Interviewer: The target is a Fis family transcriptional regulator from Lacimicrobium: MNRNHKKTEASLVKALTLACEEIKSWEVGFSWLTHTVDYPHFPQSLVITCVFETDENVQTMINTSQDIRLRAEITSQLKRAQLLLQNPQQHIALDSEQSCHREHQGNWRKRLEGG

The starting nanobody is: QVQLQESGGGLVQAGGSLRLSCAASGNTFDISTMGWYRQAPGKERELVASIYIEGLAYYADSVKGRFTISRDNAKNTVYLQMNSLKPEDTAVYYCAAAESGIFVALNPHSSLWDYWGQGTQVTVSS

Folding the sequences together gives this model.
């Protein structure tokens, strides 16, 4: 990882921490978020995964259009960190602890690396 | 390959202080985050504090205001200053490190950290 990649990582971490704290305050079953990135292919390789407690939490976010609110919050924090994404929708995924338990036996590293 | 070595654990009276150290050695270039977990008997490991190479730090609610994490990048060493210790702080404390490219701060899952130390015992007597 080179010097520019380290600056980008620092900016990402700061932005995502602010977004995580904000979304936790909505009390919508949100638990944590993470990013994965392959820096030689940044920004296209950036994936932000937002993890909720249950599948029902995710469905409610979608049914009440709060998924749009969540994507806007993350996009806004990235923009403030001067990380502009051409198509933010494709970089932000919603997931759940329940789905990871069912499909990967709770192993988030496997789920995040393998999709 | 990264190796983590903890030190500074021990027995202390309630209200006392301890300072834990964790030195990282090996191929540390890609390490972006270091932190401390603890595990009490019969409980799951829990995040205590983490710090990014740029100095941004996070704390579990149970330790805010009492514990301070800091980092000496020249020595590849992270510290946990533990003040106002309580018997419920008794646990094995583990140093952990994560490489760049994955965000682990505020993450409840210990499985996302890449490297772990062997642990150091902290015992707080009443």
């Amino acid at each position: 990882m080179n010097r520019n990649h380290k600056k980008t990582e620092a900016s990402l971490v700061k932005a995502l921490t602010l977004a995580c704290e904000e979304i936790k305050s909505w009390e919508v079953g949100f638990s944590w978020l993470t990013h994965t990135v392959d820096y030689p292919h940044f920004p296209q390789s950036l994936v932000i995964t937002c993890v909720f407690e249950t599948d029902e939490n995710v469905q409610t976010m979608i049914n009440t259009s709060q998924d749009i609110r969540l994507r806007a919050e993350i996009t806004s924090q990235l923009k403030r960190a001067q990380l502009l994404l051409q198509n933010p929708q494709q970089h932000i995924a919603l997931d759940s602890e329940q789905s990871c338990h069912r499909e990967h036996q709770g192993n988030w590293r496997k789920r995040l690396e393998g999709g | 390959q990264v190796q983590l070595q903890e030190s500074g654990g021990g027995l202390v009276q309630a209200g006392g202080s301890l300072r834990l150290s964790c030195a990282a050695s090996g191929n540390t270039f890609d390490i972006s985050t270091m932190g401390w977990y603890r595990q009490a008997p019969g409980k799951e490991r829990e995040l205590v504090a983490s710090i990014y190479i740029e100095g941004l730090a996070y704390y579990a609610d149970s330790v805010k205001g009492r514990f301070t994490i800091s980092r000496d990048n020249a020595k590849n060493t992270v510290y946990l200053q533990m003040n106002s210790l309580k018997p419920e702080d008794t646990a094995v404390y583990y140093c952990a490190a994560a490489e760049s490219g994955i965000f682990v701060a505020l993450n409840p899952h210990s499985s996302l950290w890449d490297y772990w130390g062997q642990g150091t015992q902290v015992t707080v007597s009443s």

Where do they meet?

Designer: Numbering each chain sequentially, the site spans a target helix carrying Glu9, Val13 and Thr17, a strand from Ser31 to Thr36, and helical Trp108 and Arg109. The binder's CDR3 loop supplies most contacts, with CDR2 beside the first helix. All structures and binding effects here are computed, and would take experiments to confirm.

Interviewer: What happens with p.Phe29Leu in CDR1 and p.His109Phe in CDR3?

Designer: Predicted affinity decreases. In the parent sequence, the best design so far, binder Phe29 rests on target Lys6, while binder His109 lies against target Trp32 and hydrogen-bonds to Glu97 and Trp108. Phenylalanine cannot make those bonds, a possible cost, but this candidate has no reliable placement.

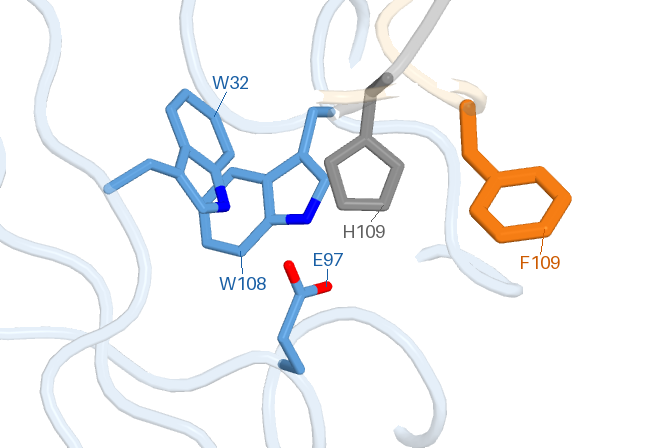
The p.His109Phe change is overlaid on the earlier pose near target Trp32, Glu97 and Trp108, with the old side chain gray, the new orange and the target blue. Throughout, dashed lines are the polar contacts of just the one model drawn; the discussion ignores those that don't recur across predictions.

Interviewer: And p.His109Phe with p.Ile102Val, also in CDR3?

Designer: Again predicted affinity decreases, and the pose is uncertain. Binder Ile102 only grazes the target strand beforehand, so suspicion falls on the shared loss of histidine, though neither candidate isolates it.

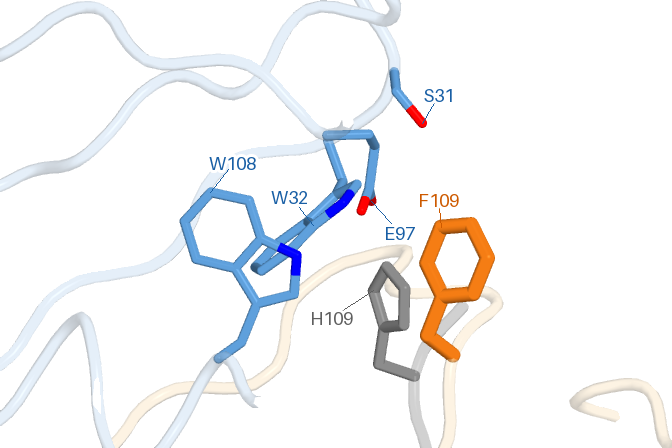
Here p.His109Phe appears with target Ser31, Trp32, Glu97 and Trp108.

Interviewer: What about p.Ile102Lys and p.Asp114Glu in CDR3?

Designer: Predicted affinity increases, and both enter the parent sequence. Binder Glu114 keeps the salt bridge to target Arg109 and adds packing, while binder Lys102 brushes target Glu113, a plausible charge match. Binder Phe103 trades target Val13 for Thr36, Arg109 and Leu112, and binder Phe29 leaves target Lys6. Either change could be responsible.

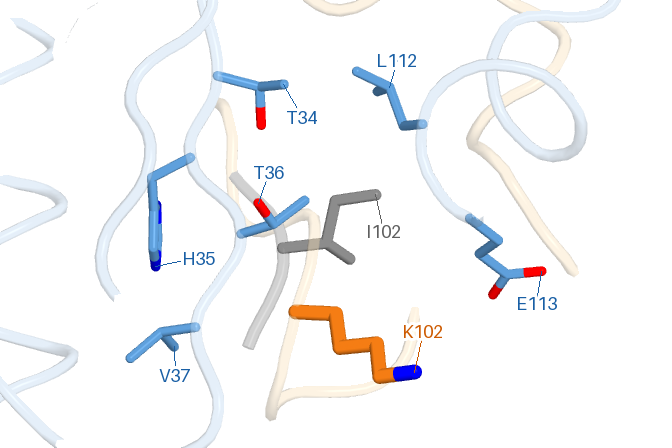
The p.Ile102Lys change is shown near target His35, Val37 and Glu113.

Interviewer: How do p.Tyr52Trp and p.Tyr58Gln in CDR2 fare?

Designer: Predicted affinity decreases sharply. Tryptophan still covers target Glu9, Ala10 and Val13, but loses tyrosine's hydrogen bond to Glu9, which may matter. Binder position 58 makes only glancing contact before and after.

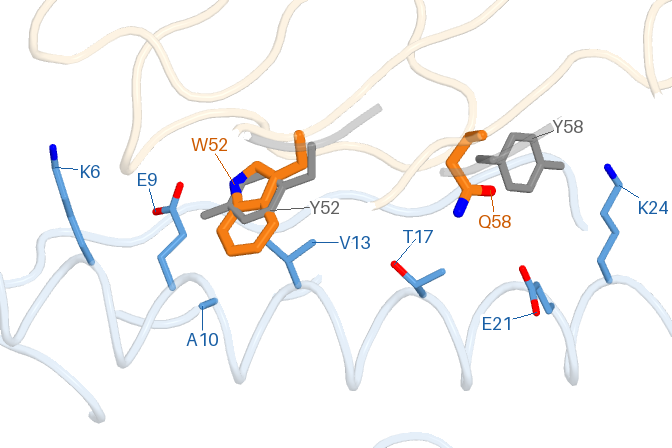
Target Glu9, Val13 and Glu21 accompany p.Tyr52Trp and p.Tyr58Gln.

Interviewer: And p.Leu56Ile in CDR2 with p.Leu106Asn in CDR3?

Designer: The pair decreases predicted affinity. Both binder positions let go of target Val13, and the asparagine instead hydrogen-bonds to target Lys24 and the Ser31 backbone. Binder Phe103 also loses its recently gained packing. The new polar bonds apparently cannot repay the lost nonpolar contact.

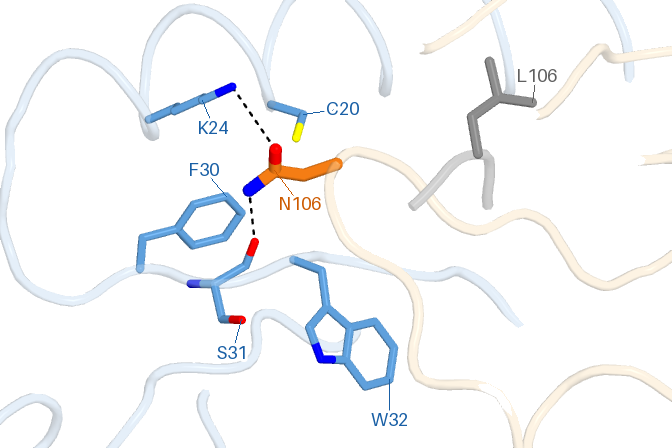
For p.Leu106Asn, the old binder is overlaid on the new pose near target Cys20, Lys24 and Ser31.

Interviewer: What of p.Tyr52Phe with p.Val104Ser in CDR3?

Designer: Predicted affinity decreases. Phenylalanine preserves the ring's packing but lacks the hydroxyl that bonds to target Glu9. Serine exchanges valine's packing against target Glu9 and Val13 for hydrogen bonds to Glu9 and His35. Either loss could explain the result.

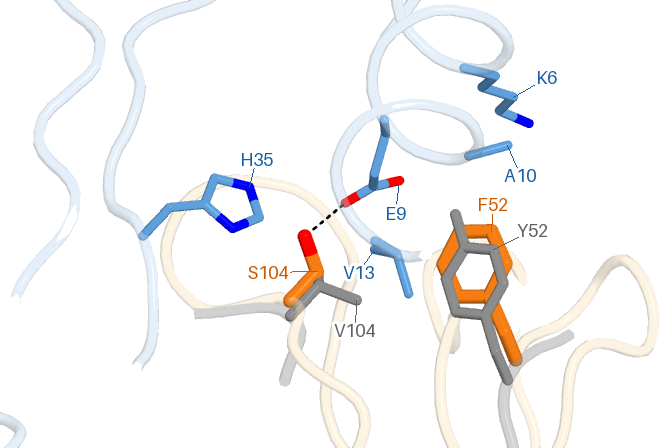
The view shows p.Tyr52Phe and p.Val104Ser with target Glu9, Val13 and His35.

Interviewer: And the CDR3 pair p.Ser100Thr and p.Leu106Gly?

Designer: There is a large decrease in predicted affinity. Binder position 100 moves from target Met1 to Arg109. Glycine cannot replace leucine against target Val13 and Thr17, and may loosen the loop, since binder Phe103 changes partners too.

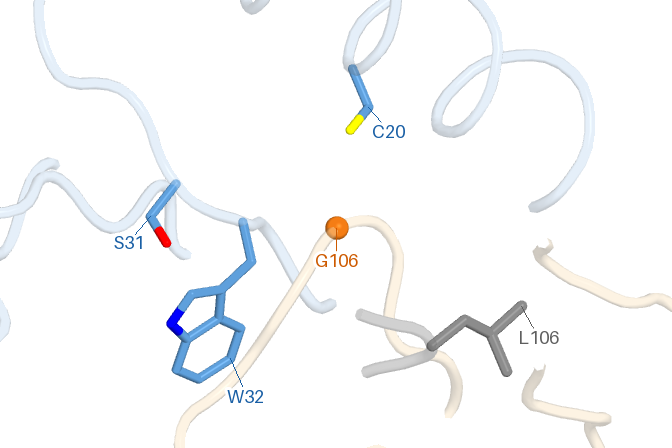
For p.Leu106Gly, the old binder is overlaid on the new pose beside target Cys20, Ser31 and Trp32.

Interviewer: What follows from p.Ser32Trp in CDR1 and p.Ser111Thr in CDR3?

Designer: Predicted affinity decreases. Binder Ser32 skims target Glu9, whereas the tryptophan finds no stable partner. Threonine retains the bond to the target Trp108 backbone and adds contact with target Asn107. However, binder Tyr52 loses target Glu9 and Ala10, perhaps outweighing new contacts with target Met1 and Lys6.

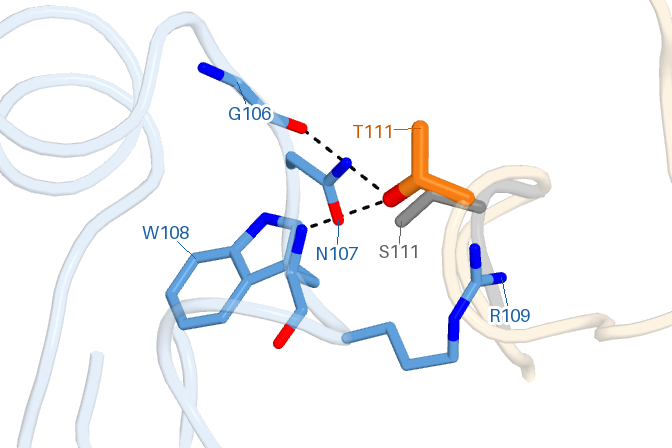
Here p.Ser111Thr sits beside target Asn107, Trp108 and Arg109.

Interviewer: How about p.Val104Pro with p.Leu106His?

Designer: Predicted affinity decreases greatly. Both positions give up target Val13, and binder Tyr52 loses its bond to target Glu9. Histidine gains a hydrogen bond to target Glu21, seemingly too little compensation, and proline may also distort the loop.

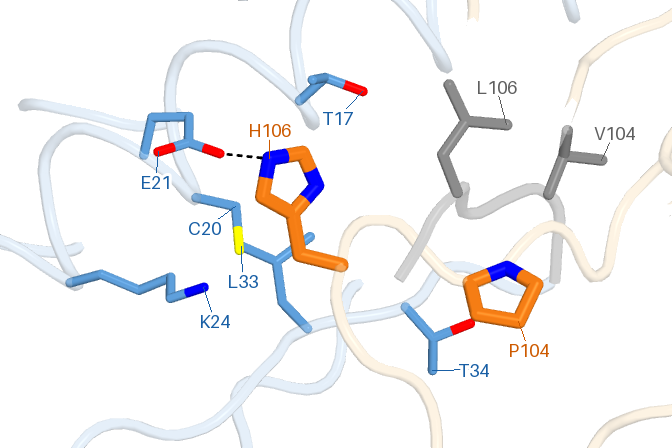
For p.Val104Pro and p.Leu106His, the old binder is overlaid on the new pose near target Thr17, Glu21 and Thr34.

Interviewer: And p.Lys102Tyr with p.Leu112Lys in CDR3?

Designer: They bring a steep decrease in predicted affinity, with no trustworthy pose. In the parent sequence, binder Lys102 makes only light contact, but binder Leu112 nestles among target Trp32, Thr34, Trp108, Arg109 and Leu112. A lysine probably suits that greasy, arginine-flanked patch poorly.

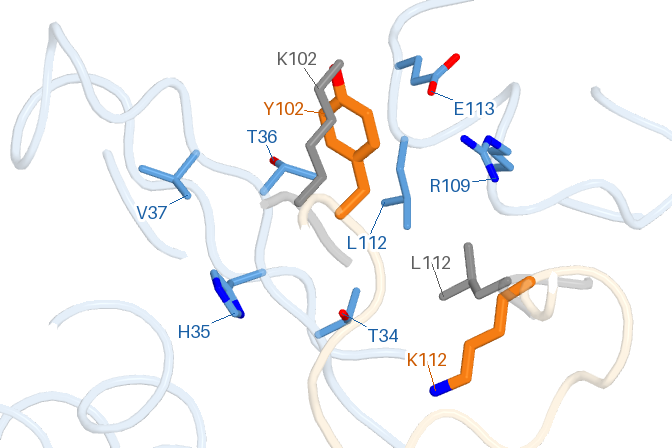
Target Thr34, Arg109, Leu112 and Glu113 are drawn with p.Lys102Tyr and p.Leu112Lys.

Interviewer: What do p.Tyr58Phe and p.Ser111Gly do?

Designer: They decrease predicted affinity. The phenylalanine settles on target Thr17 while binder Leu56 leaves it. Glycine drops serine's bond to the target Trp108 backbone, and its own backbone bonds to target Arg109. These exchanges offer no clear explanation.

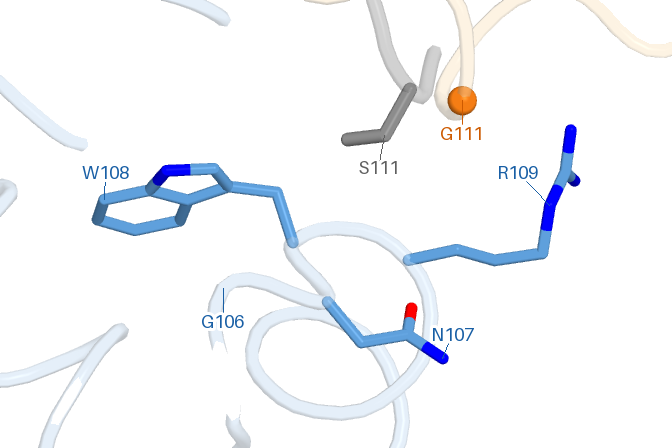
The p.Ser111Gly change appears with target Trp108 and Arg109.

Interviewer: And p.Tyr58Glu with p.Ser100Arg?

Designer: Predicted affinity decreases markedly. Beforehand, binder Tyr58 lies near target Glu21 and Lys24, and binder Ser100 touches target Met1. Repulsion between the new glutamate and target Glu21 is conceivable, but there is no dependable pose to check.

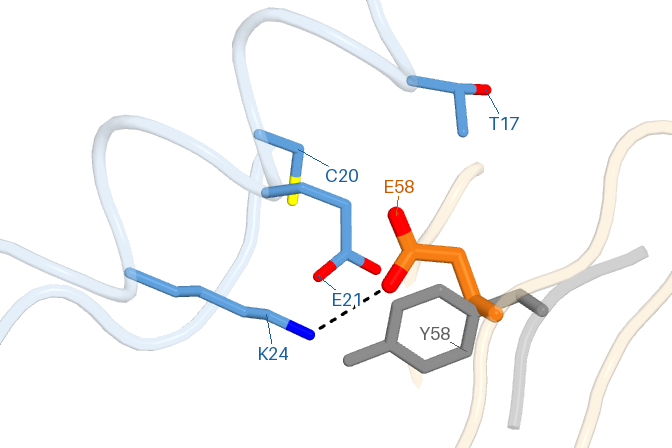
Here p.Tyr58Glu is shown with target Thr17, Glu21 and Lys24.

Interviewer: What about p.Pro108Gly and p.Glu114Asp in CDR3?

Designer: Predicted affinity increases, making this candidate the parent sequence. The restored aspartate keeps the salt bridge to target Arg109, so glutamate's extra length seems dispensable. Binder position 108 still only grazes target Trp32, but binder Asn107 now rests against target Cys20 and Trp32. Glycine's flexibility may let its neighbour settle, though that change is not isolated.

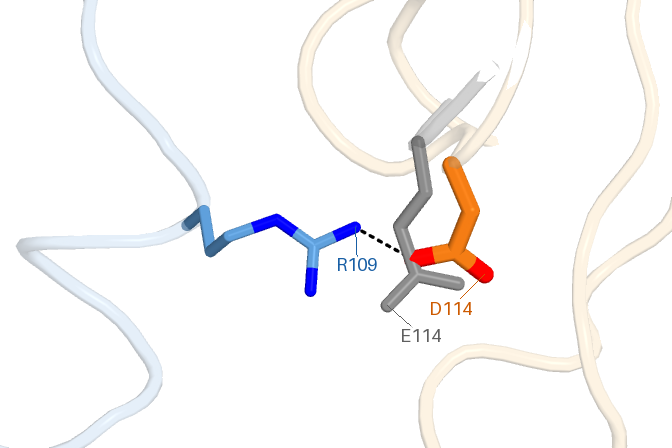
The p.Glu114Asp change is drawn with target Arg109.

Interviewer: And p.Phe103Asn with p.Leu106Val?

Designer: Predicted affinity decreases. The binder's Phe103 ring spreads across target Thr36, Arg109, Leu112 and Glu113, a surface asparagine scarcely reaches. Valine likewise only skims target Val13. Both replacements look too small.

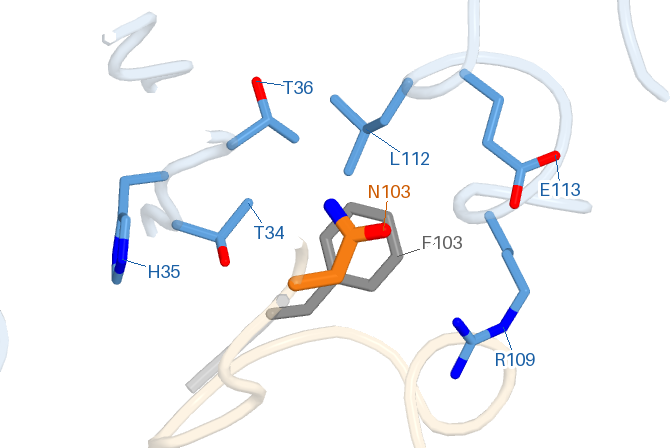
Target Thr36, Arg109, Leu112 and Glu113 appear around p.Phe103Asn.

Interviewer: How do p.Asp30Ser in CDR1 and p.Glu54Asp in CDR2 fare?

Designer: Predicted affinity increases, and the parent sequence takes both. Binder position 30 has no lasting target contact either way, and position 54 loses a faint touch on target Ala10. The contacts do not explain this gain.

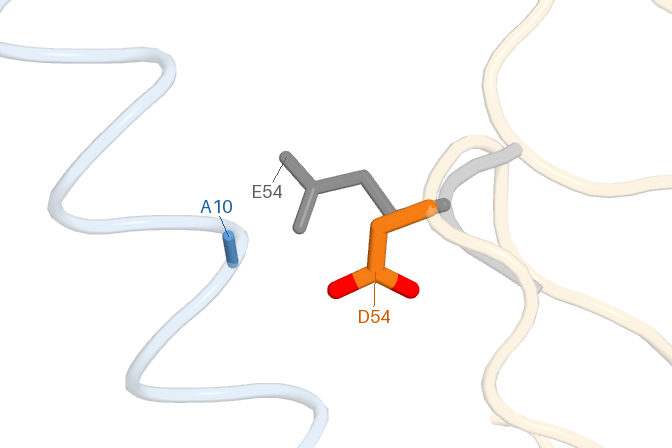
Here p.Glu54Asp is shown with target Ala10.

Interviewer: And p.Tyr52Thr with p.Leu106Asn?

Designer: Predicted affinity decreases sharply, and the binder shifts. Threonine keeps target Val13 but loses Glu9 and Ala10, while asparagine leaves target Val13 for Cys20. Binder Phe103 sheds packing, and binder Lys102 approaches the like charge of target Arg109, possibly adding to the cost.

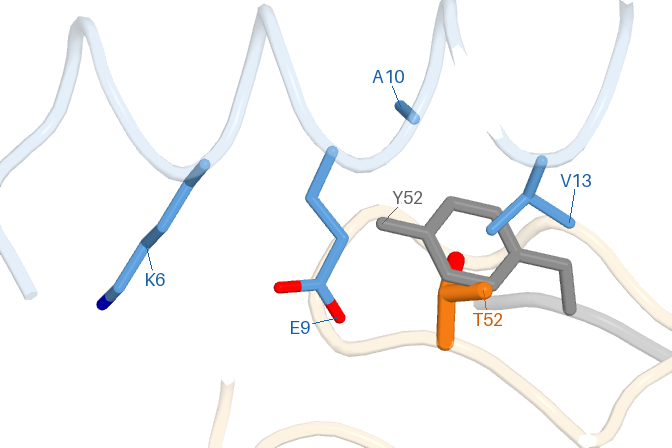
The p.Tyr52Thr change appears with target Glu9, Ala10 and Val13.

Interviewer: Which design comes out best overall?

Designer: It carries p.Asp30Ser, p.Glu54Asp, p.Ile102Lys and p.Pro108Gly, with a confidently modelled interface and predicted affinity far above the start: QVQLQESGGGLVQAGGSLRLSCAASGNTFSISTMGWYRQAPGKERELVASIYIDGLAYYADSVKGRFTISRDNAKNTVYLQMNSLKPEDTAVYYCAAAESGKFVALNGHSSLWDYWGQGTQVTVSS

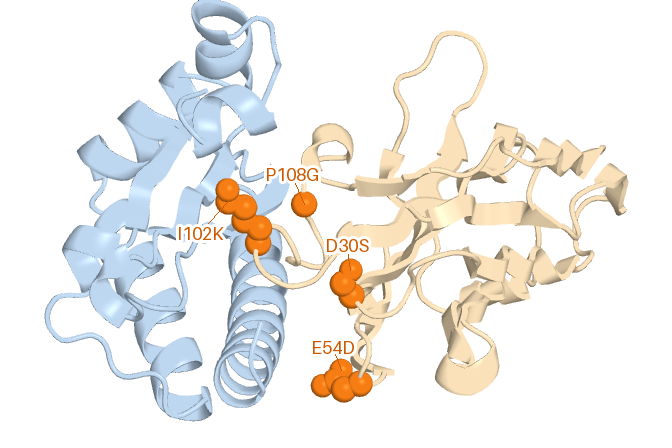
The whole final complex shows the target in pale blue, the binder in pale orange and side chains differing from the start as orange spheres.

Interviewer: What does this target want from a binder?

Designer: Because the changes come in pairs, single-position preferences are inferences. Along the first helix, the predictions favor binder Tyr52, with a ring for packing and a hydroxyl for target Glu9. They favor nonpolar binder Leu56, Val104 and Leu106 around target Val13, and binder Tyr58 against target Thr17, Cys20 and Glu21.

Across the strand and beyond, they favor an aromatic ring at binder 103, histidine at 109 and leucine at 112, the latter two against target Trp32 and Trp108. Binder Lys102 and Asp114 form salt bridges with target Glu113 and Arg109 respectively, and glycine at binder 108 may help the loop fit. The predictions disfavor shrinking the nonpolar anchors or making them polar or charged, even when new hydrogen bonds appear in exchange.